The target was an Asp23/Gls24 family envelope stress response protein from Streptosporangiaceae. Its site combined a stretch of strand with a neighboring helix and the loops around them.

Target sequence: MSGGLAGQVAERARACPQVEELSSGPFGTIATYLPGESVPGVAVRDDEIEIHVIARYGPPLPEVGTAVREAVGDLAGDRRVNVTIDDVRTHAPAAKPAKKPAKKKERRSS

Starting antibody Fv: VH: EVQLVESGGGLVKPGGSLKLSCAASGFTFSGYAMSWVRQTPEKRLELVAHIFLSSSYSYYPDTVKGRFTISRDNAKNTLYLQMSSLKSEDTAMYYCTRLDKDLWALDYWGQGTTLTVSS VL: DIVMTQSHKFMSTSVGDRVSITCKASQDISSYLAWYQQRPGQSPKLLIYSASSRYTGVPDRFTGSGSGTDFTFTISSVQAEDLAVYYCQQAASILFTFGGGTKLEIK

Structure prediction before any mutation:
């Protein structure tokens, strides 16, 4: 969250009940790089913020983009918020895993 | 201009197998969820399968689950449908379709390829 | 599964007439509904999404309305080229389902 605009956007997107997690896209290339870390699934550009998510199974998929755009809210400023669903999780998680300090990893191979 | 071109249809005996292909062009293929939709001789439209961008999960109605497999090769801009244990009820025109992420509708359809399952 | 019902398989009309085609969902689907046109010998073509929004390039004589379970597709002044089968489709579930289609015949 404290890592700038991309980190704040990611935190709000993850908080949406329709979102299971953020995703780096089908080629693992969607991220914002900050000193000593990265923000997977968020790319901030001059005129848009691109956000890639893995949606939770159950809610109507059309609602995912709306929920994320509303959650980002005024953080976007004049940028449009472009939400993409990379995948849908097919089952509810049994329990929320404990948050761990994680090395940044490239994920998803095509 | 968006183009979707299906191929691989034909005549197959019950119990047989066939693989359909769909060549996509005119758009960033890796950025779209894709589907197969079939149209029966009675003109009913039925979803056959969905695949999302990262290919980790695929979605099938019960009528084809376990017999059909959707896949994609994002580097080759190609969608596939592997069909096995074919039945006469699988006889249909098979359409490759694109799912628009903002509209949640099938905004482009190929011309279709015909599968006939007959003794 | 969400069952989509189009109660009329066939409808006859004349050029210039107003015609409405109905679609009923077996459960509340909000506004997550699309309409497709399939002319003879052609693939289906998207006309309406989100129950009432026209897809790009679709003439304004085509409109959609409704929410929840009851949906209507209307052609305000039928043209000869509107001879087609019209299908509704729900997008509330990831496993899309279609209505059985309504064939519009022009006298």
């Amino acid at each position: 969250m404290s890592g700038g605009l991309a980190g704040q956007v990611a935190e709000r997107a993850r908080a949406c009940p329709q979102v299971e997690e953020l995703s780096s896209g089908p080629f693992g290339t969607i991220a914002t790089y900050l000193p000593g870390e990265s923000v997977p699934g968020v790319a901030v550009r001059d005129d848009e913020i691109e956000i890639h998510v893995i949606a939770r199974y159950g809610p109507p998929l059309p609602e995912v983009g709306t929920a994320v755009r509303e959650a980002v809210g005024d953080l976007a400023g004049d940028r449009r918020v472009n939400v993409t669903i990379d995948d849908v999780r097919t089952h509810a998680p049994a329990a929320k895993p404990a948050k761990k300090p994680a090395k940044k990893k490239e994920r998803r191979s095509s | 201009e968006v183009q979707l071109v299906e191929s691989g249809g034909g005549l197959v005996k019950p119990g047989g197998s066939l693989k359909l292909s769909c060549a996509a062009s005119g758009f960033t293929f890796s950025g779209y969820a894709m589907s197969w939709v079939r149209q029966t001789p009675e003109k009913r439209l039925e979803l056959v399968a969905h695949i999302f961008l990262s290919s980790s999960y695929s979605y099938y109605p019960d009528t084809v689950k376990g017999r059909f497999t959707i896949s994609r090769d994002n580097a080759k801009n190609t969608l596939y449908l592997q069909m096995s244990s074919l039945k006469s009820e699988d006889t249909a025109m098979y359409y490759c379709t694109r799912l628009d992420k903002d509209l949640w509708a099938l905004d482009y359809w190929g011309q279709g390829t015909t599968l006939t399952v007959s003794s | 599964d969400i069952v989509m019902t189009q109660s009329h398989k066939f409808m006859s009309t004349s050029v210039g007439d107003r015609v409405s085609i109905t679609c009923k969902a077996s459960q509340d689907i909000s506004s997550y509904l699309a309409w497709y046109q399939q002319r003879p010998g052609q693939s289906p073509k998207l006309l309406i999404y989100s129950a009432s929004s026209r897809y790009t390039g679709v003439p304004d004589r085509f409109t959609g309305s409704g929410s929840g379970t009851d949906f209507t597709f209307t052609i305000s002044s039928v043209q000869a080229e509107d001879l087609a089968v019209y299908y509704c489709q729900q997008a509330a579930s990831i496993l899309f389902t279609f209505g059985g289609g309504t064939k519009l015949e022009i006298k």

All structures and binding outcomes here came from calculation, and none was measured. Numbering runs sequentially along each chain, with H: and L: marking the antibody's heavy and light chains and target residues left unprefixed.

In the starting model, CDR-H2 lay against the end of the strand, where H:Leu53 and H:Ser54 paired backbones with Asp86. H:Phe52 rested on Leu61, Ile85, Asp87 and Val88, while H:Trp104 and L:Tyr32 covered the start of the helix. A script made swaps in the best design so far, the incumbent, against which each candidate was judged.

H:S56G + H:D102N was predicted to impair binding. Glycine gave up serine's hydrogen bonds to Asp87, asparagine lost a faint contact with Arg69, and H:Ser54 no longer paired backbones with Asp86. Either a looser loop or the missing negative charge could have been responsible.

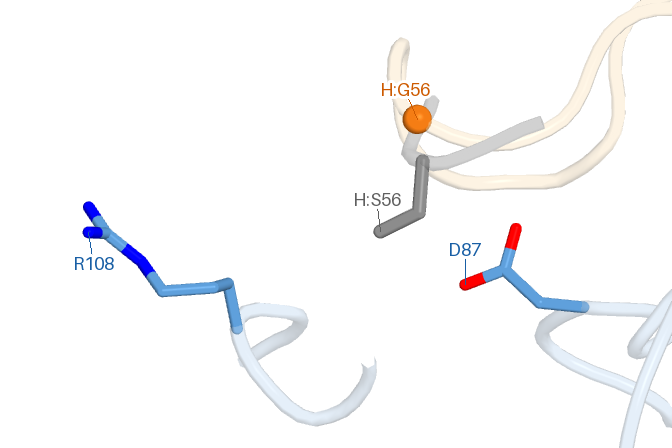
H:S56G with Asp87 and Arg108, showing the old side chain in gray, the new residue in orange and target residues in blue. Only one of the repeated predictions is pictured each time, with dashes for its possible hydrogen bonds; the text goes by what most predictions agree on, which may be fewer bonds.

H:Y57S + H:S58T + H:K101P was strongly disfavored by the calculation. No reliable pose emerged. Previously, H:Tyr57 had leaned on Thr90 and H:Lys101 had hydrogen-bonded to Asn82 and Val83, roles that a small serine and a rigid proline might fill poorly.

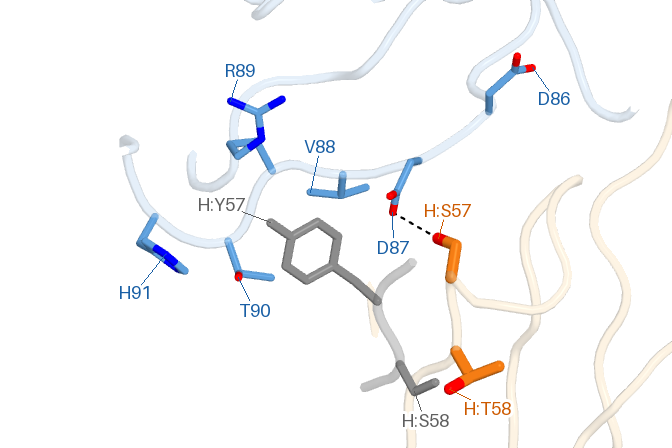
H:Y57S + H:S58T beside target residues Asp86 through His91.

H:L53E + L:A92E was predicted to impair binding severely. The complex could not be placed with confidence. H:Leu53 had sat against Asp86, so glutamate there may have brought like charges together; L:Ala92 had only grazed Pro60.

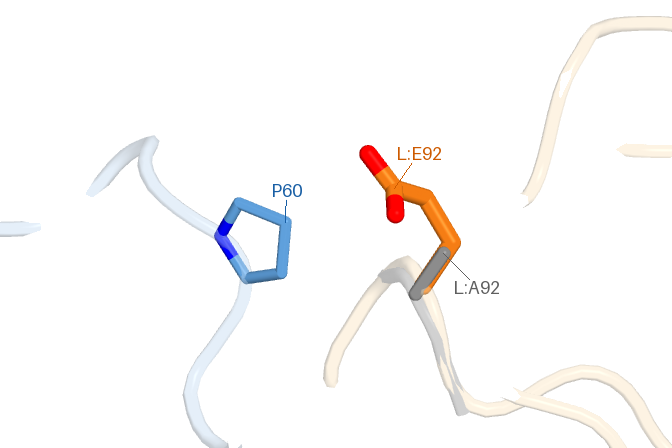
L:A92E near Pro60, with the candidate overlaid on the incumbent's pose.

H:S30G + L:Y32L + L:I94F was disfavored by the calculation. The original residues had touched Phe27, the start of the helix, and the Tyr57, Leu61 and Val88 patch, respectively. Without a trustworthy new pose, the cause stayed unclear.

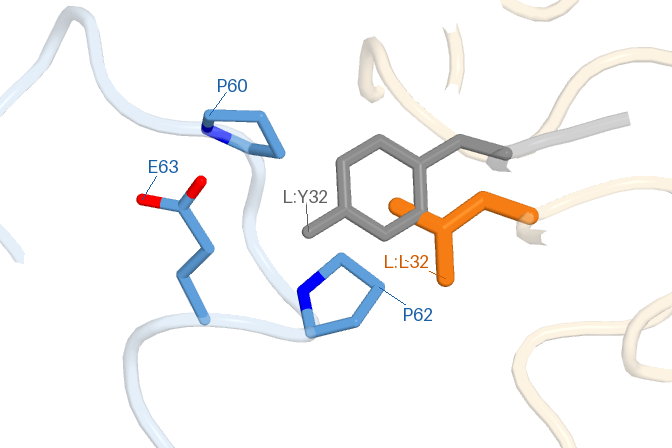
L:Y32L beside Pro60, Pro62 and Glu63.

H:S54N + L:Y32H + L:I94N left predicted binding about unchanged, and the incumbent stayed. H:Asn54 preserved the backbone pairing with Asp86, and histidine kept tyrosine's hydrogen bond to Glu63. L:Asn94 surrendered most of isoleucine's packing, perhaps offset by H:Asn54 settling against Asp86 and Asp87.

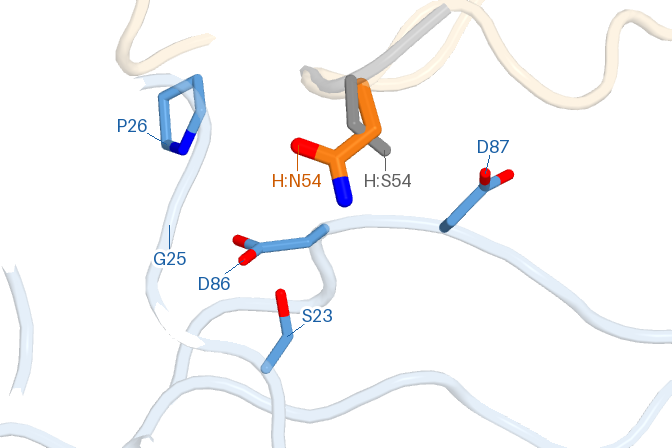
H:S54N near Pro26, Asp86 and Asp87, with the earlier binder overlaid on the new pose.

H:Y57F + H:L99V + L:A91S was predicted to improve binding and became the incumbent. Where tyrosine had met only Thr90, H:Phe57 also reached the target's Tyr57 and Val88, and its backbone bonded to Asp87. H:Val99 made no lasting contact and L:Ser91 merely brushed Pro62, while a few contacts elsewhere lapsed. The less polar ring plausibly suited this hydrophobic patch, though no swap was tested alone.

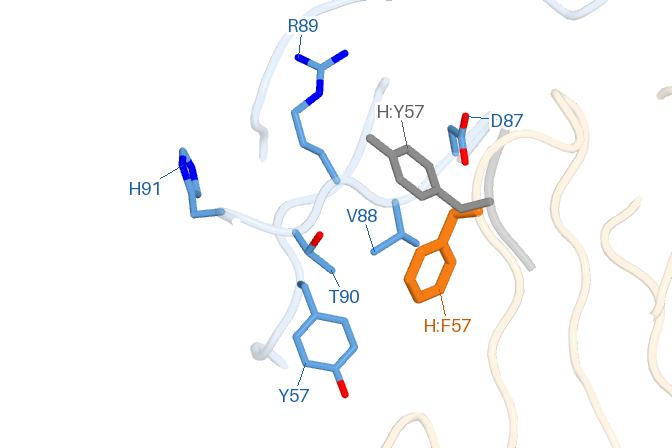
H:Y57F among the target's Tyr57, Asp87, Val88 and Thr90.

H:G31A + H:F52W + H:S54N was heavily disfavored by the calculation. Tryptophan kept phenylalanine's partners, but the pose shifted, and both H:Leu53 and H:Asn54 lost their backbone pairing with Asp86. Since H:Asn54 had been tolerated earlier, the bulkier ring or the added methyl of H:Ala31 seemed likelier causes.

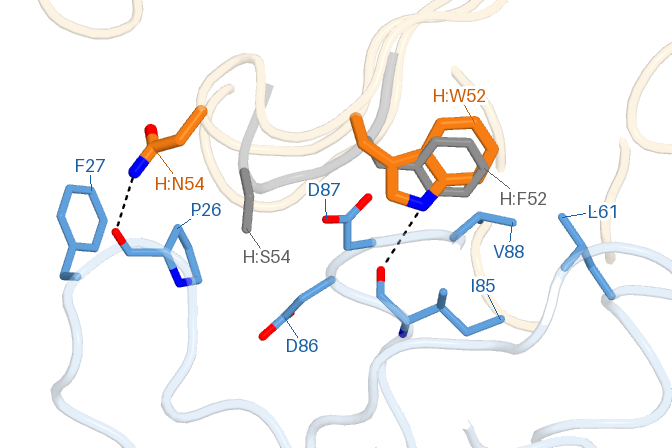
H:F52W + H:S54N with Pro26, Leu61 and Ile85 through Val88.

H:F57S + H:K101P was predicted to impair binding. Serine bonded to Asp87 but abandoned Tyr57, Val88 and Thr90, and H:Ser54 let go of Asp86. Proline replaced a lysine that by now hardly reached the target. The serine's polar contact apparently could not make up for these losses.

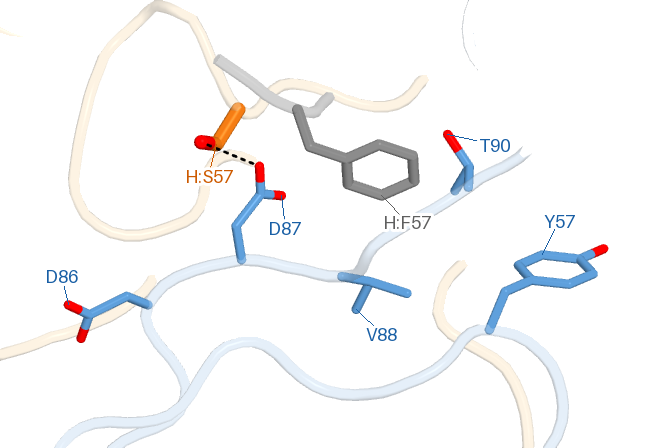
H:F57S with the target's Tyr57, Asp87, Val88 and Thr90.

For H:F57S + H:K101L + H:L103E, the predicted impairment was large. Again the ring's packing vanished along with H:Ser54's bonds to Asp86, although H:Leu101 settled on Thr84. H:Glu103 skimmed Pro62, possibly bringing unwelcome charge near Glu63.

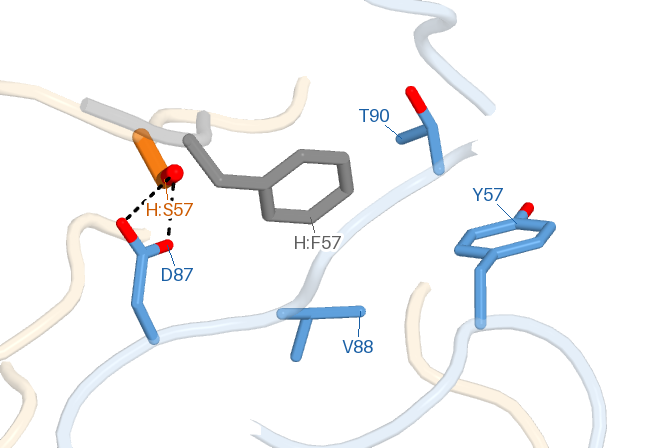
H:F57S near the target's Tyr57, Asp87, Val88 and Thr90.

H:G31E + H:K101R was disfavored by the calculation. Both old residues had lightly touched the strand around Thr84, and neither long, charged replacement held a contact. Contacts in CDR-H2 also rearranged, with H:Phe57 leaving the target's Tyr57, which may have contributed.

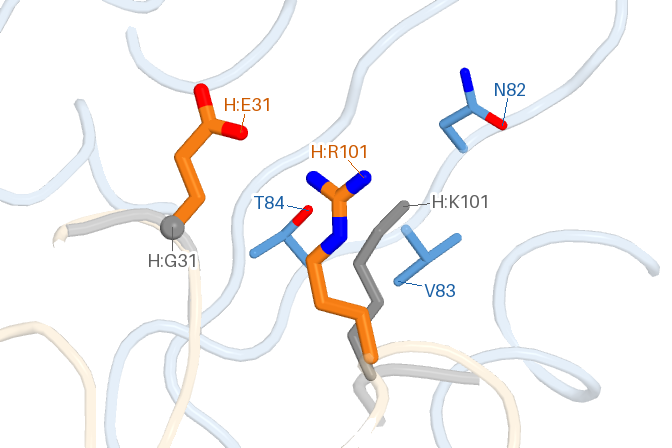
H:G31E + H:K101R beside Asn82, Val83 and Thr84.

H:F52M + H:L53F was predicted to impair binding greatly. No dependable pose was found. Both replacements were still hydrophobic, which suggested that shape, beyond oiliness alone, mattered along Ile85 to Val88.

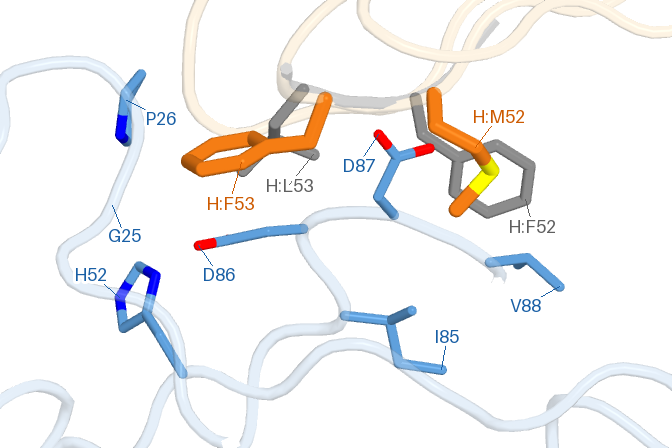
H:F52M + H:L53F with Pro26 and Ile85 through Val88.

H:F52L + L:Y32G was strongly disfavored by the calculation. Leucine retained only Asp87 among phenylalanine's partners, and glycine left Pro60, Pro62 and Glu63 behind. The antibody shifted and H:Leu53 lost Asp86, as might be expected after removing rings from both sides of the interface.

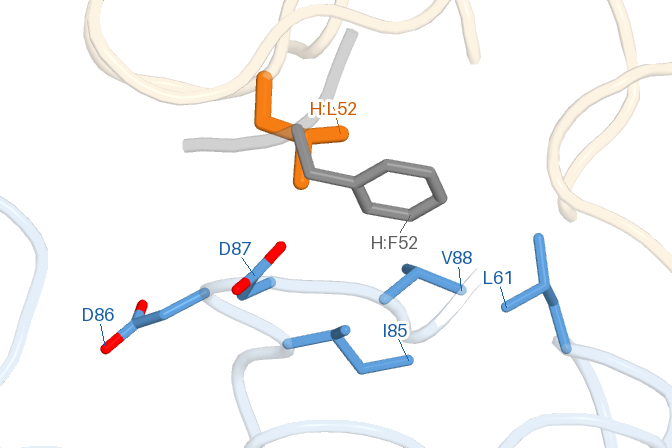
H:F52L beside Leu61 and Ile85 through Val88.

With H:F52R + H:K101E + L:S91Y, predicted binding was badly impaired. Arginine bonded to the backbone of Ile85 but no longer packed against it or Leu61, and the pose moved. H:Glu101 found no partner, while L:Tyr91 met Pro62. A charged group probably suited phenylalanine's hydrophobic seat poorly.

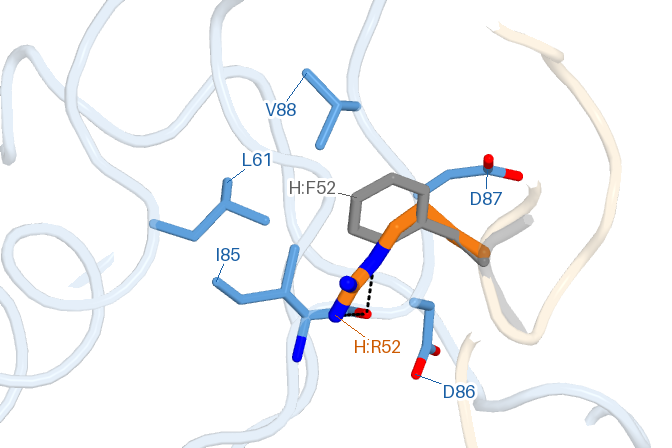
H:F52R beside Leu61 and Ile85 through Val88.

H:L103Y + L:A92E was favored by the calculation, and both swaps were carried forward. Tyrosine just reached Pro62, where leucine had made no stable contact, and glutamate lay against Pro60, which alanine had only grazed. Longer side chains may have covered these prolines better. In hindsight, this pointed to H:L53E as the likelier problem when L:A92E first appeared.

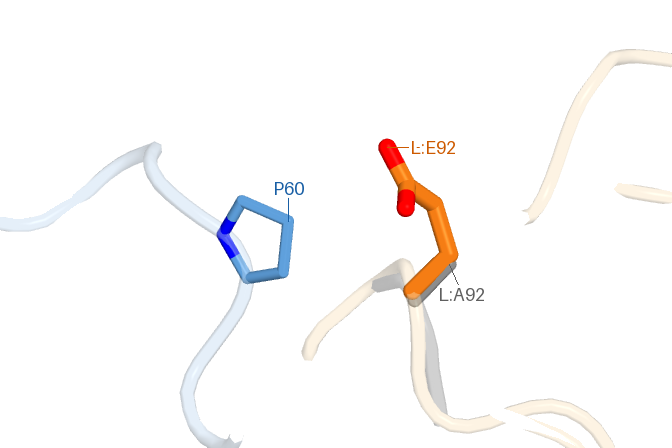
L:A92E next to Pro60.

H:Y103I + L:Y32D + L:E92Y was predicted to impair binding sharply. Isoleucine lost the light touch on Pro62, and aspartate lost Pro60, although L:Tyr92 still covered that proline. Trading the L:Tyr32 ring for an acid close to Glu63 may have been costly.

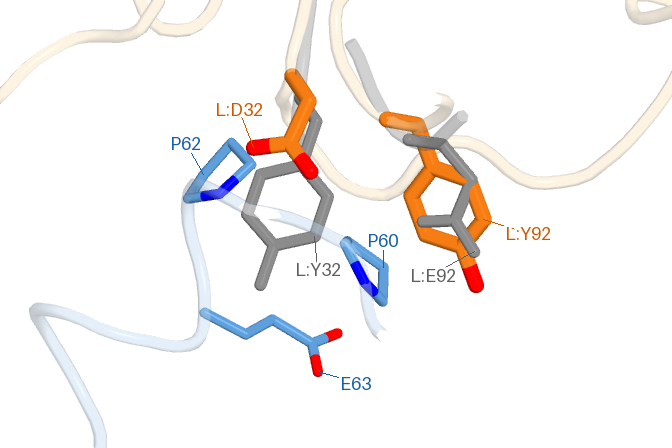
L:Y32D + L:E92Y with Pro60, Pro62 and Glu63.

H:F57L + H:Y103K + L:E92R was heavily disfavored by the calculation. Leucine touched Asp87 and Thr90 but lost Tyr57, Val88 and the backbone hydrogen bond. Lysine made no lasting contact, while arginine stayed on Pro60. Like serine before it, leucine seemed a poor substitute for the ring.

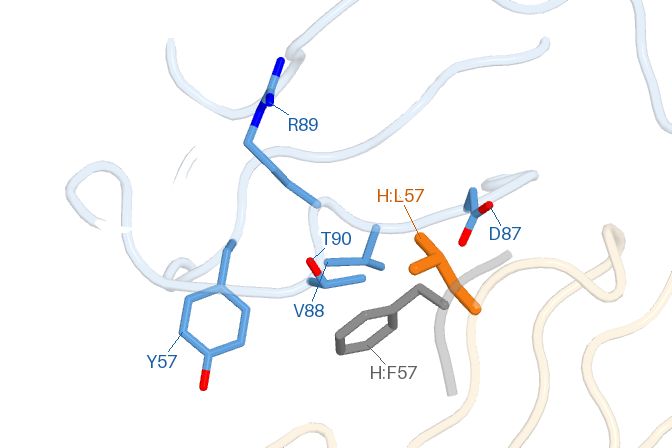
H:F57L among the target's Tyr57 and Asp87 through Thr90.

H:L53I + L:S91K brought a large predicted impairment. Isoleucine kept Pro26 and the Asp86 pairing but lost Thr84, and lysine only brushed Pro60 and Pro62. These modest changes did not explain the size of the drop.

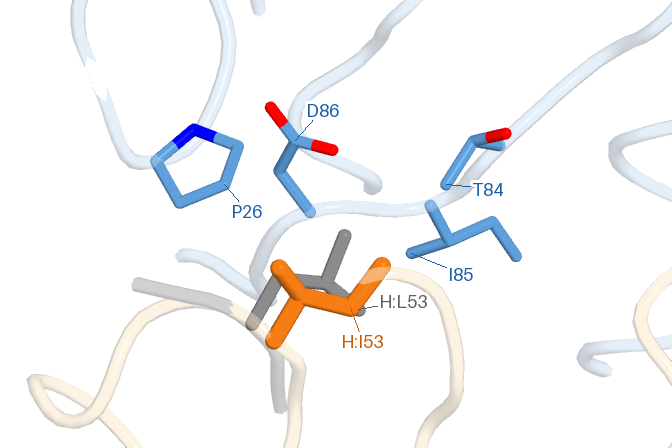
H:L53I beside Pro26, Thr84, Ile85 and Asp86.

L:Y32V + L:E92F was disfavored by the calculation. Phenylalanine maintained the contact with Pro60, but valine scarcely reached Pro62, where tyrosine had covered both prolines. Aromatic faces stack well on proline rings, so losing that arrangement was a plausible cause.

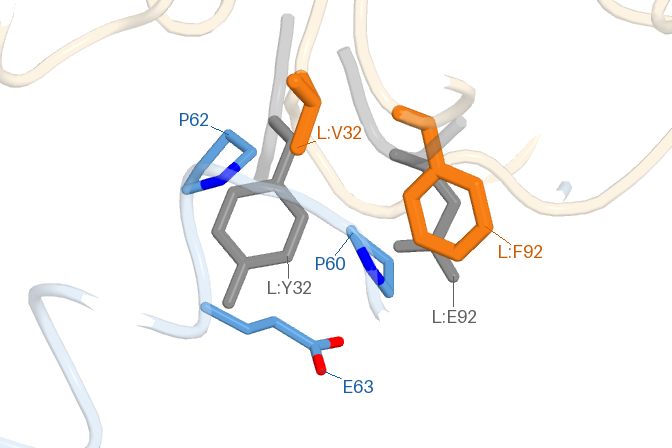
L:Y32V + L:E92F with Pro60, Pro62 and Glu63.

The best design overall therefore carried H:Y57F + H:L99V + H:L103Y + L:A91S + L:A92E. The calculation favored it strongly over the start, with moderate confidence in its interface.

Final sequence: VH: EVQLVESGGGLVKPGGSLKLSCAASGFTFSGYAMSWVRQTPEKRLELVAHIFLSSSFSYYPDTVKGRFTISRDNAKNTLYLQMSSLKSEDTAMYYCTRVDKDYWALDYWGQGTTLTVSS VL: DIVMTQSHKFMSTSVGDRVSITCKASQDISSYLAWYQQRPGQSPKLLIYSASSRYTGVPDRFTGSGSGTDFTFTISSVQAEDLAVYYCQQSESILFTFGGGTKLEIK

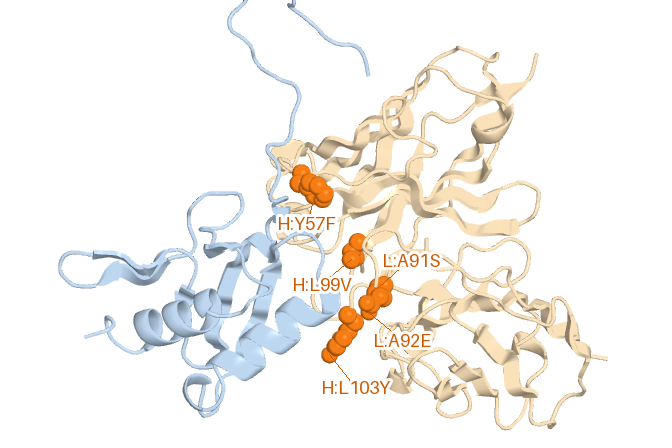
The whole final complex, with the target pale blue, the binder pale orange and side chains changed from the start as orange spheres.

What the predictions favored above all was CDR-H2 fitted closely to the end of the strand: the backbones of H:Leu53 and H:Ser54 paired with Asp86, H:Ser56 bonded to Asp87, and the rings of H:Phe52 and H:Phe57 together covering Leu61, Ile85, Val88 and Tyr57. Near the helix, they favored an aromatic residue such as L:Tyr32 over the prolines, with L:Glu92 and H:Tyr103 helping as a pair. H:Trp104 packed there too but was never varied, and H:Asp102 formed a salt bridge with Arg69.

Because swaps always came in groups, the warnings remained inferences. The predictions argued against resizing or charging H:Phe52, replacing H:Leu53, removing the rings of H:Phe57 or L:Tyr32, and disturbing the backbone pairing with Asp86.